Scientist: How does a small helical binder grip a site that offers both an oily helix face and a polar, partly charged surface beside it? The target is an Enterococcus protein containing a glycosyl transferase family 28 C-terminal domain.

Target: MIFITLGSQKFQFNRLLQWMDQIIDEKIIDDEMFAQIGYSDYHPKNFSFCNFLNRKEFLEMIDKADLVISHAGTGSIVTALKLKKKVIVVPRKAVFGEHIDDHQYEITKNFTDLNFLYGCTEFKEMKTKIKNIYNKEFTPFVSNNNLYIKKIKSFIDDEVE

Starting minibinder: SARQRRQKRALKAQARRLLSAFLNIKSPESMAYFERLLQEALRMAREAAKGGDKSVAEFLSVLEGIDYDVRNGLFESKYNQ

Folding the sequences together gives this model.
Amino acid sequence: MIFITLGSQKFQFNRLLQWMDQIIDEKIIDDEMFAQIGYSDYHPKNFSFCNFLNRKEFLEMIDKADLVISHAGTGSIVTALKLKKKVIVVPRKAVFGEHIDDHQYEITKNFTDLNFLYGCTEFKEMKTKIKNIYNKEFTPFVSNNNLYIKKIKSFIDDEVE
Amino acid sequence: SARQRRQKRALKAQARRLLSAFLNIKSPESMAYFERLLQEALRMAREAAKGGDKSVAEFLSVLEGIDYDVRNGLFESKYNQ
Repeated sequence: MIFITLGSQKFQFNRLLQWMDQIIDEKIIDDEMFAQIGYSDYHPKNFSFCNFLNRKEFLEMIDKADLVISHAGTGSIVTALKLKKKVIVVPRKAVFGEHIDDHQYEITKNFTDLNFLYGCTEFKEMKTKIKNIYNKEFTPFVSNNNLYIKKIKSFIDDEVE
Repeated sequence: SARQRRQKRALKAQARRLLSAFLNIKSPESMAYFERLLQEALRMAREAAKGGDKSVAEFLSVLEGIDYDVRNGLFESKYNQ
């Protein structure tokens, strides 16, 4: 099952949903899909969707997924990567009215450069990447937070020099 | 030196405040508070590191790592989707 999440931002992101409908129409893959579409008003024709999920439901959907296709929200990305999911990220574009700025491109680049996931900005890329992602090796994501906490504690407790 | 020891003690006090804030991030407001303490800790650590203390330099490197993750959208937060 492929889980598609647009997040809960108050902007349209119909473009991603239309891409995924077209992927099914073109028979690129036969996987089942489910989408959290948020505030977007395009309703998928080829797969089930809901507007919003609470935190528990969101985690359950990611856990069930074989692939997560997400907007470039850090919370969604990190949650999926911590659950060891394959991830494709599509950044929202300000010029399309999908966000107030292009900050999501920076987030996408940062995760892509570290080899944690595929970043995807064009439909043609999505068609290729969705087929290839299960054979792609990514760097395992480990949140640095536990390391940071450990090192802060070590500095607090340091009796040496 | 007495100055270096005073700076390190002050930095450890700030590190305790920072750690408490870090462990209690649960909202945009608590994240903003954490970020403010992080910037104060960075300023203090940069000044204290001029004295050459290895543990201060290592702590500064940790603070810089956190700051990089926050600025680049790589920092784990439990309250966003």

Colleague: Binder helices 1 and 3 cover the target's Y148, I149, I152, F155 and I156, while the binder's tail loop reaches toward target K82 and S143. All structures and binding changes here are computed predictions, not laboratory measurements.

Scientist: What does N80->A do in that tail?

Colleague: It is predicted to bind worse. Asparagine only grazes target R55 and G75, whereas alanine rests on target T74 and forms a backbone hydrogen bond with G75. However, binder Q81 loses its hold on target L53 and F58, and binder K78 meets the like-charged target R55. The tail's rearrangement may cost more than it gains.

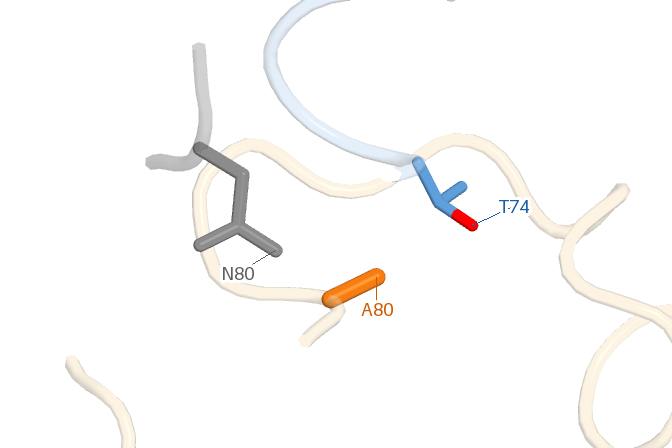
N80->A near target T74, with the old binder laid onto the new pose, the old side chain gray, the new one orange and the target blue. The close-ups each come from a single predicted structure, whose polar contacts are dashed; some don't hold up in repeat predictions, and the text doesn't count them.

Scientist: And E76->H, earlier in the loop?

Colleague: The predicted effect is negative. Glutamate forms a salt bridge with target K82 and a hydrogen bond with S143. Histidine loses both, though it still touches target V78 and bonds to N145 through its backbone. A mostly neutral ring is probably a poor partner for lysine.

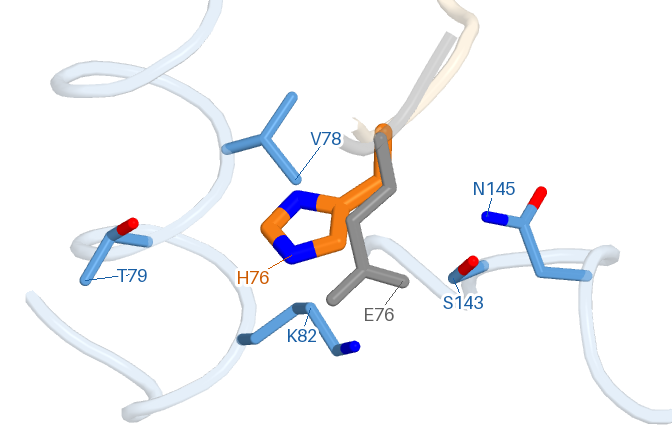
E76->H with target V78, T79, K82, S143 and N145.

Scientist: What about F22->L in helix 1, with K78->P in the tail?

Colleague: Together they are predicted to be deleterious. Phenylalanine lies against target N145, Y148, I149 and I152, while the smaller leucine just brushes the isoleucines. Proline gives up lysine's faint contact with target R55, and binder Q81 loses its bond to target L53. Either mutation could be responsible.

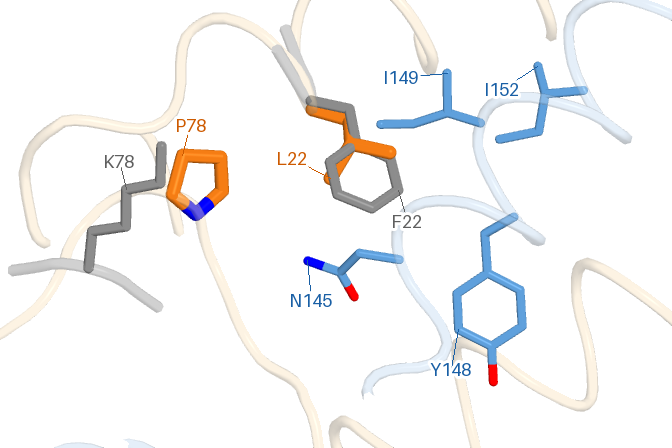
F22->L and K78->P, with target N145, Y148, I149 and I152.

Scientist: Suppose S55->I in helix 3 comes with Q81->L at the tip?

Colleague: That design is predicted to bind worse. Isoleucine trades serine's hydrogen bond to target D158 for packing against F155 and D158. Leucine loses glutamine's bonds to target Q36 and L53 and sits only loosely near F58. Both swaps remove polar bonds, but their costs cannot be separated.

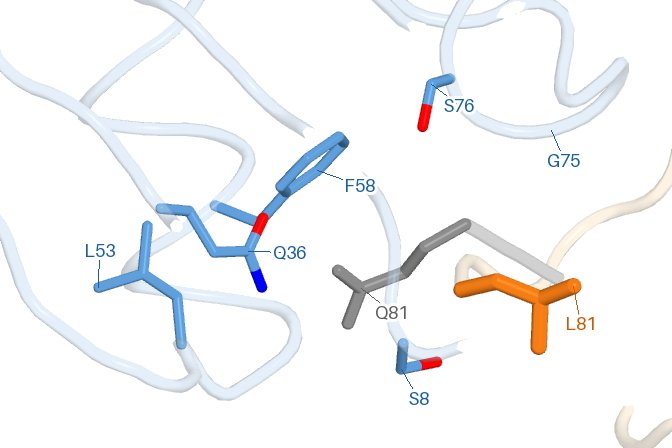
Q81->L with target S8, Q36, L53, F58, G75 and S76.

Scientist: How does N72->K fare, at the end of helix 3?

Colleague: It is predicted to bind better, and it becomes the parent. Lysine keeps the packing and backbone hydrogen bond with target N110 but loses asparagine's side-chain bond. Far away, binder R5 gains contact with target E161. These contacts do not clearly explain the gain.

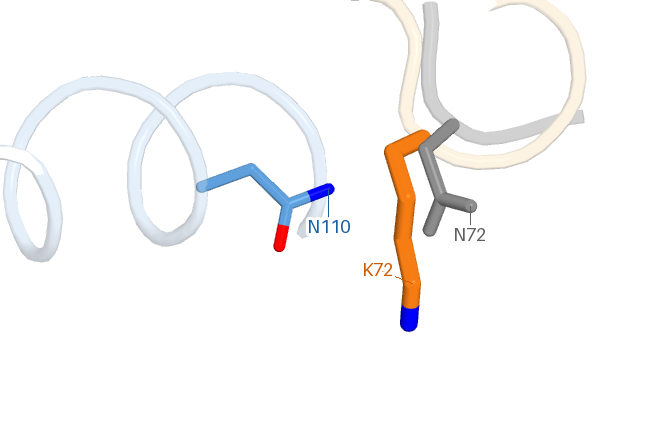
N72->K with target N110.

Scientist: On that parent, what does E76->N do?

Colleague: The predicted effect is strongly negative. Only the contact with target V78 survives, and the links to K82, S143 and N145 disappear. An uncharged amide cannot form the salt bridge, which may be what holds this stretch of loop in place.

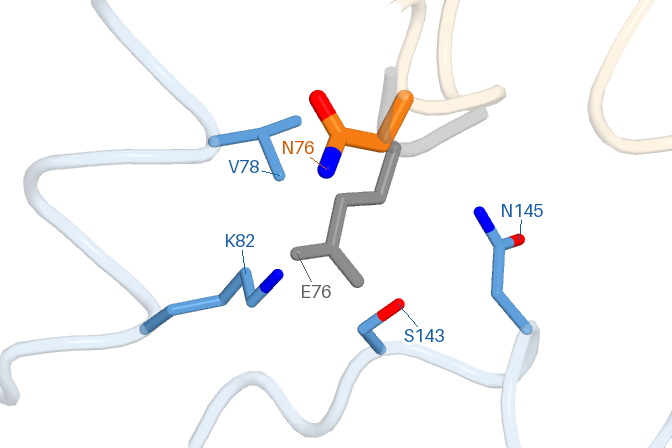
E76->N with target V78, K82, S143 and N145.

Scientist: And F22->I?

Colleague: It is predicted to be deleterious. Of the target residues that phenylalanine covers, isoleucine reaches only I149, and faintly. Like leucine, it is hydrophobic but seems too small to span this patch.

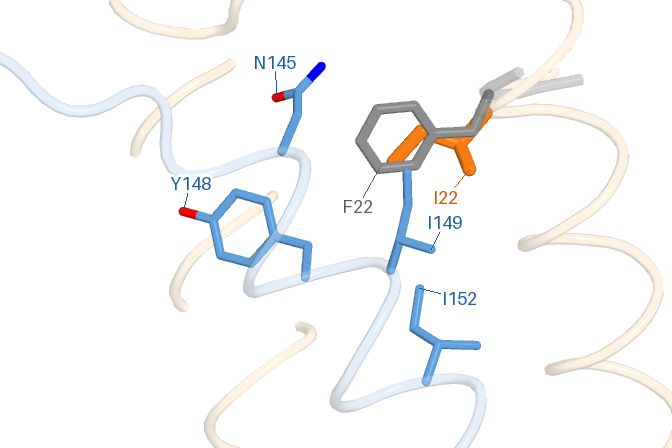
F22->I with target N145, Y148, I149 and I152.

Scientist: What happens with D69->E in helix 3, plus N80->A?

Colleague: The pair is predicted to be beneficial, and both mutations join the parent. Glutamate keeps aspartate's hydrogen bonds to target N144 and Y148, alanine touches the target only lightly, as asparagine does, and binder L74 picks up contact with target N110. The longer acid may fit more comfortably. Still, the earlier loss with N80->A comes from a different parent, so D69->E cannot take sole credit.

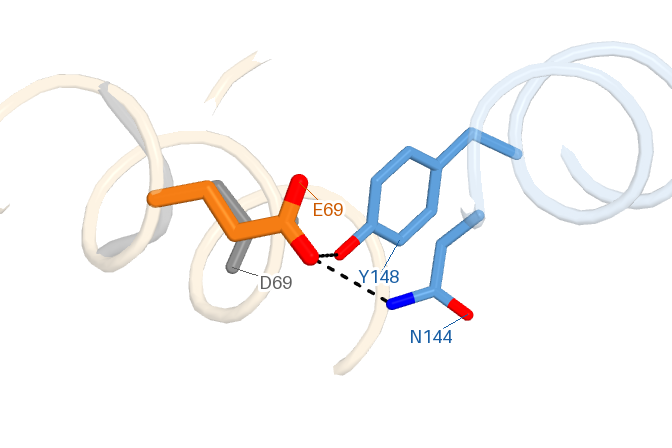
D69->E with target N144 and Y148.

Scientist: What about K12->R in helix 1?

Colleague: This step is predicted to be neutral, so the parent stays. Arginine still lies on target F155, and its hydrogen bond goes to the backbone of I156 in place of D158. The two long, positive side chains look interchangeable here.

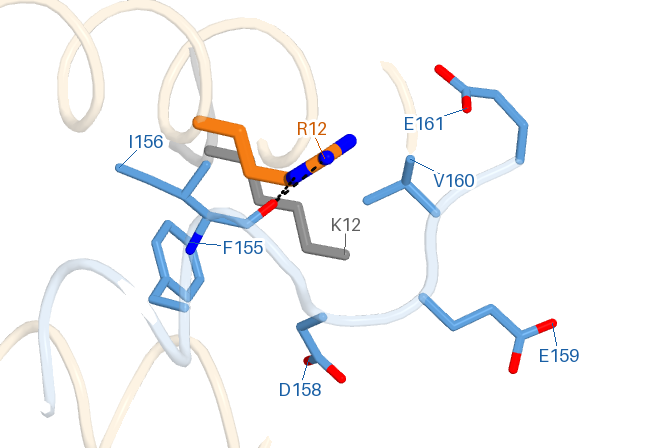
K12->R with target F155, I156, D158, E159, V160 and E161.

Scientist: And R9->N in helix 1, with S77->A in the tail?

Colleague: Predicted binding is essentially unchanged, and neither is kept. Asparagine rests on target V160, where arginine skims E161, and alanine drops serine's slight contact with target G75. Binder K12 gains contact with V160 as K8 loses its bond there, so the changes may offset each other.

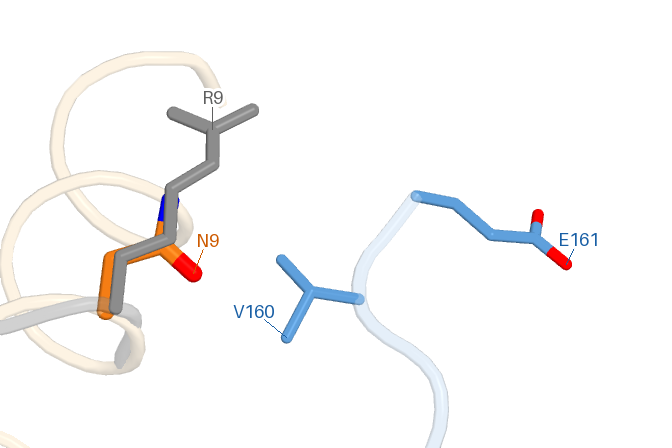
R9->N with target V160 and E161.

Scientist: What if the charge is reversed, with K12->D?

Colleague: That is also predicted to be neutral. Aspartate loses the bond to target D158 and hardly reaches F155 or I156, while binder K8 and L19 shed some contacts too. The parent stays, but these contacts appear to contribute little.

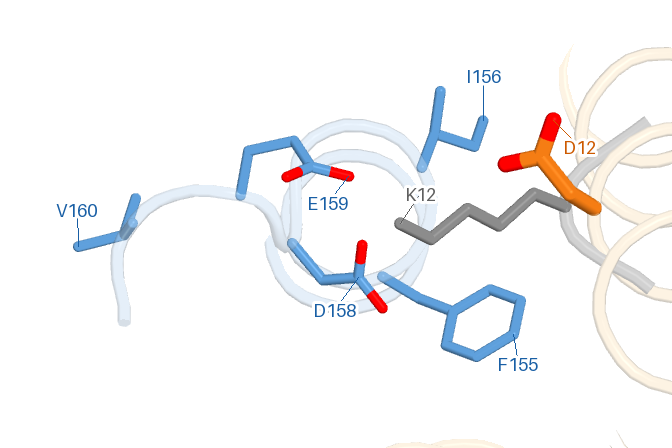
K12->D with target F155, I156, D158, E159 and V160.

Scientist: How about R5->Q and L19->Y, both in helix 1?

Colleague: The predicted effect is negligible, leaving the parent as it is. Glutamine loosens the contact with target E161. Tyrosine covers the same target residues as leucine, namely I149, I152, K153 and I156, so there seems to be room for a ring without a clear reward.

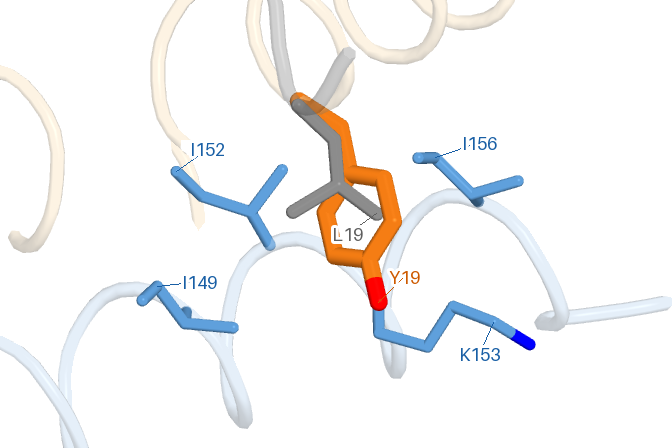
L19->Y with target I149, I152, K153 and I156.

Scientist: What do E69->D and E76->Y do together?

Colleague: They are predicted to bind far worse. Aspartate retains the bonds to target N144 and Y148. Tyrosine bonds to target R55 and touches G75, but abandons K82 and S143. That loss resembles the other neutral replacements at 76 and is the likely cause, though reverting position 69 may contribute.

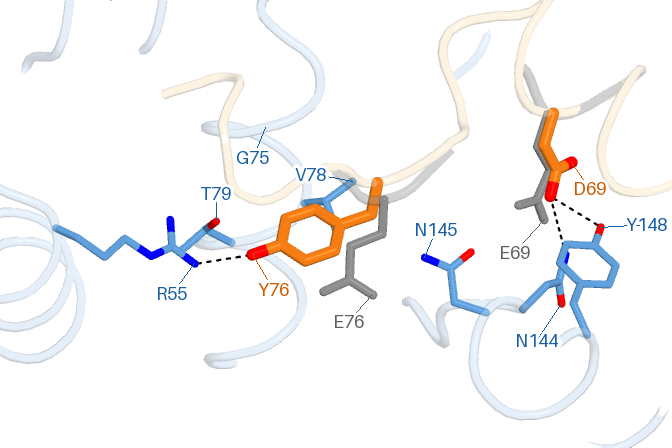
E76->Y and E69->D, with target R55, G75, V78, T79, N144, N145 and Y148.

Scientist: And V62->T with K72->M, in helix 3?

Colleague: The combination is predicted to be neutral and is not carried forward. Threonine, shaped much like valine, still sits against target Y148 and K151. Methionine preserves lysine's packing and backbone bond with target N110, suggesting that a positive charge is not essential at 72.

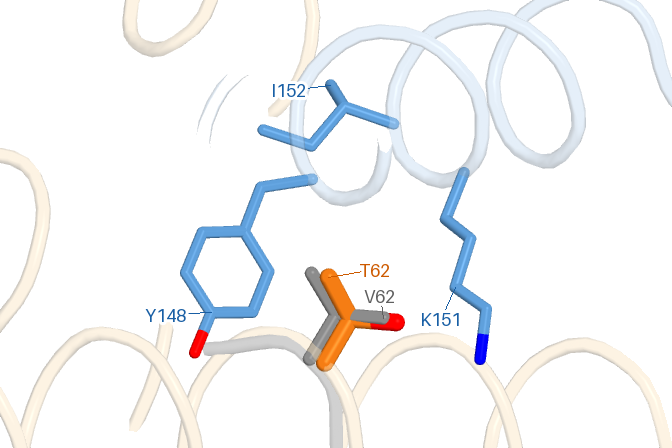
V62->T with target Y148, K151 and I152.

Scientist: What does E76->D do?

Colleague: It is predicted to bind better, giving a new parent. Aspartate keeps the salt bridge to target K82 and the bond to S143. It loses a side-chain bond to N145 but packs against that residue, and binder K78 gains a backbone bond to target R55. The shorter acid may draw the loop closer. Asparagine is similar in size yet fares much worse, which points to the importance of charge.

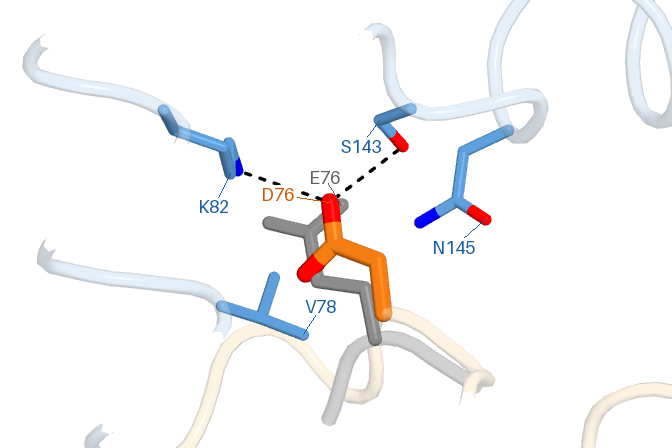
E76->D with target V78, K82, S143 and N145.

Scientist: And L74->P, just after helix 3?

Colleague: The predicted effect is negative. Leucine nestles against target N110, F111 and L114, whereas proline reaches only F111. Binder G65 and G73 also lose their backbone bonds to target Y148 and T74. The rigid ring probably both underfills the patch and distorts the turn.

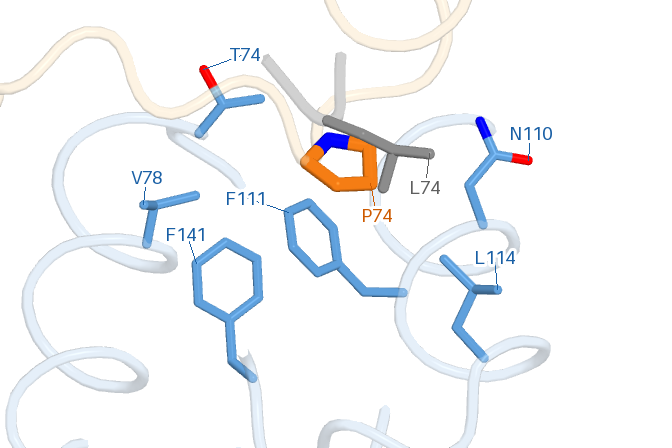
L74->P with target T74, V78, N110, F111, L114 and F141.

Scientist: Which design comes out best?

Colleague: The one carrying D69->E, N72->K, E76->D and N80->A. It is predicted to bind far better than the start, with a confidently modelled interface.

Final design: SARQRRQKRALKAQARRLLSAFLNIKSPESMAYFERLLQEALRMAREAAKGGDKSVAEFLSVLEGIDYEVRKGLFDSKYAQ

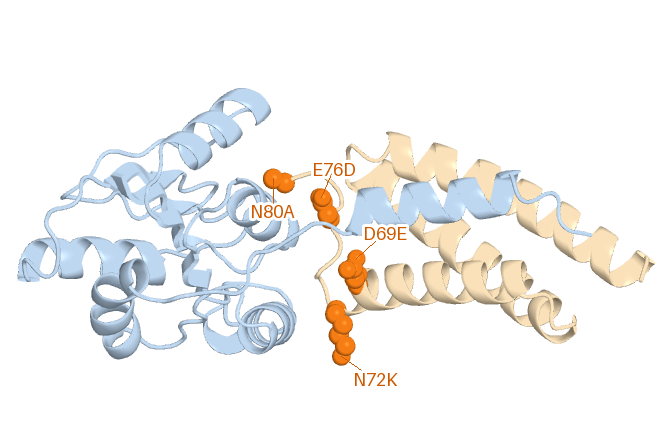
The final complex, with the target pale blue, the binder pale orange and side chains that differ from the start as orange spheres.

Scientist: So what does this target want from a binder?

Colleague: The predictions favor an acid at binder position 76, preferably aspartate, facing target K82 and S143. They favor broad hydrophobic cover, with F22 across target Y148, I149 and I152, and L74 against F111 and L114. Binder L11, A15, L19, F59 and I66 complete the modelled nonpolar face, though most are untested. The best design also uses glutamate at 69 to bond with target N144 and Y148, and a long side chain at 72 beside N110. Binder position 12 tolerates either charge. The predictions argue against neutral residues at 76, smaller aliphatic ones at 22, proline at 74, and making both 55 and 81 hydrophobic.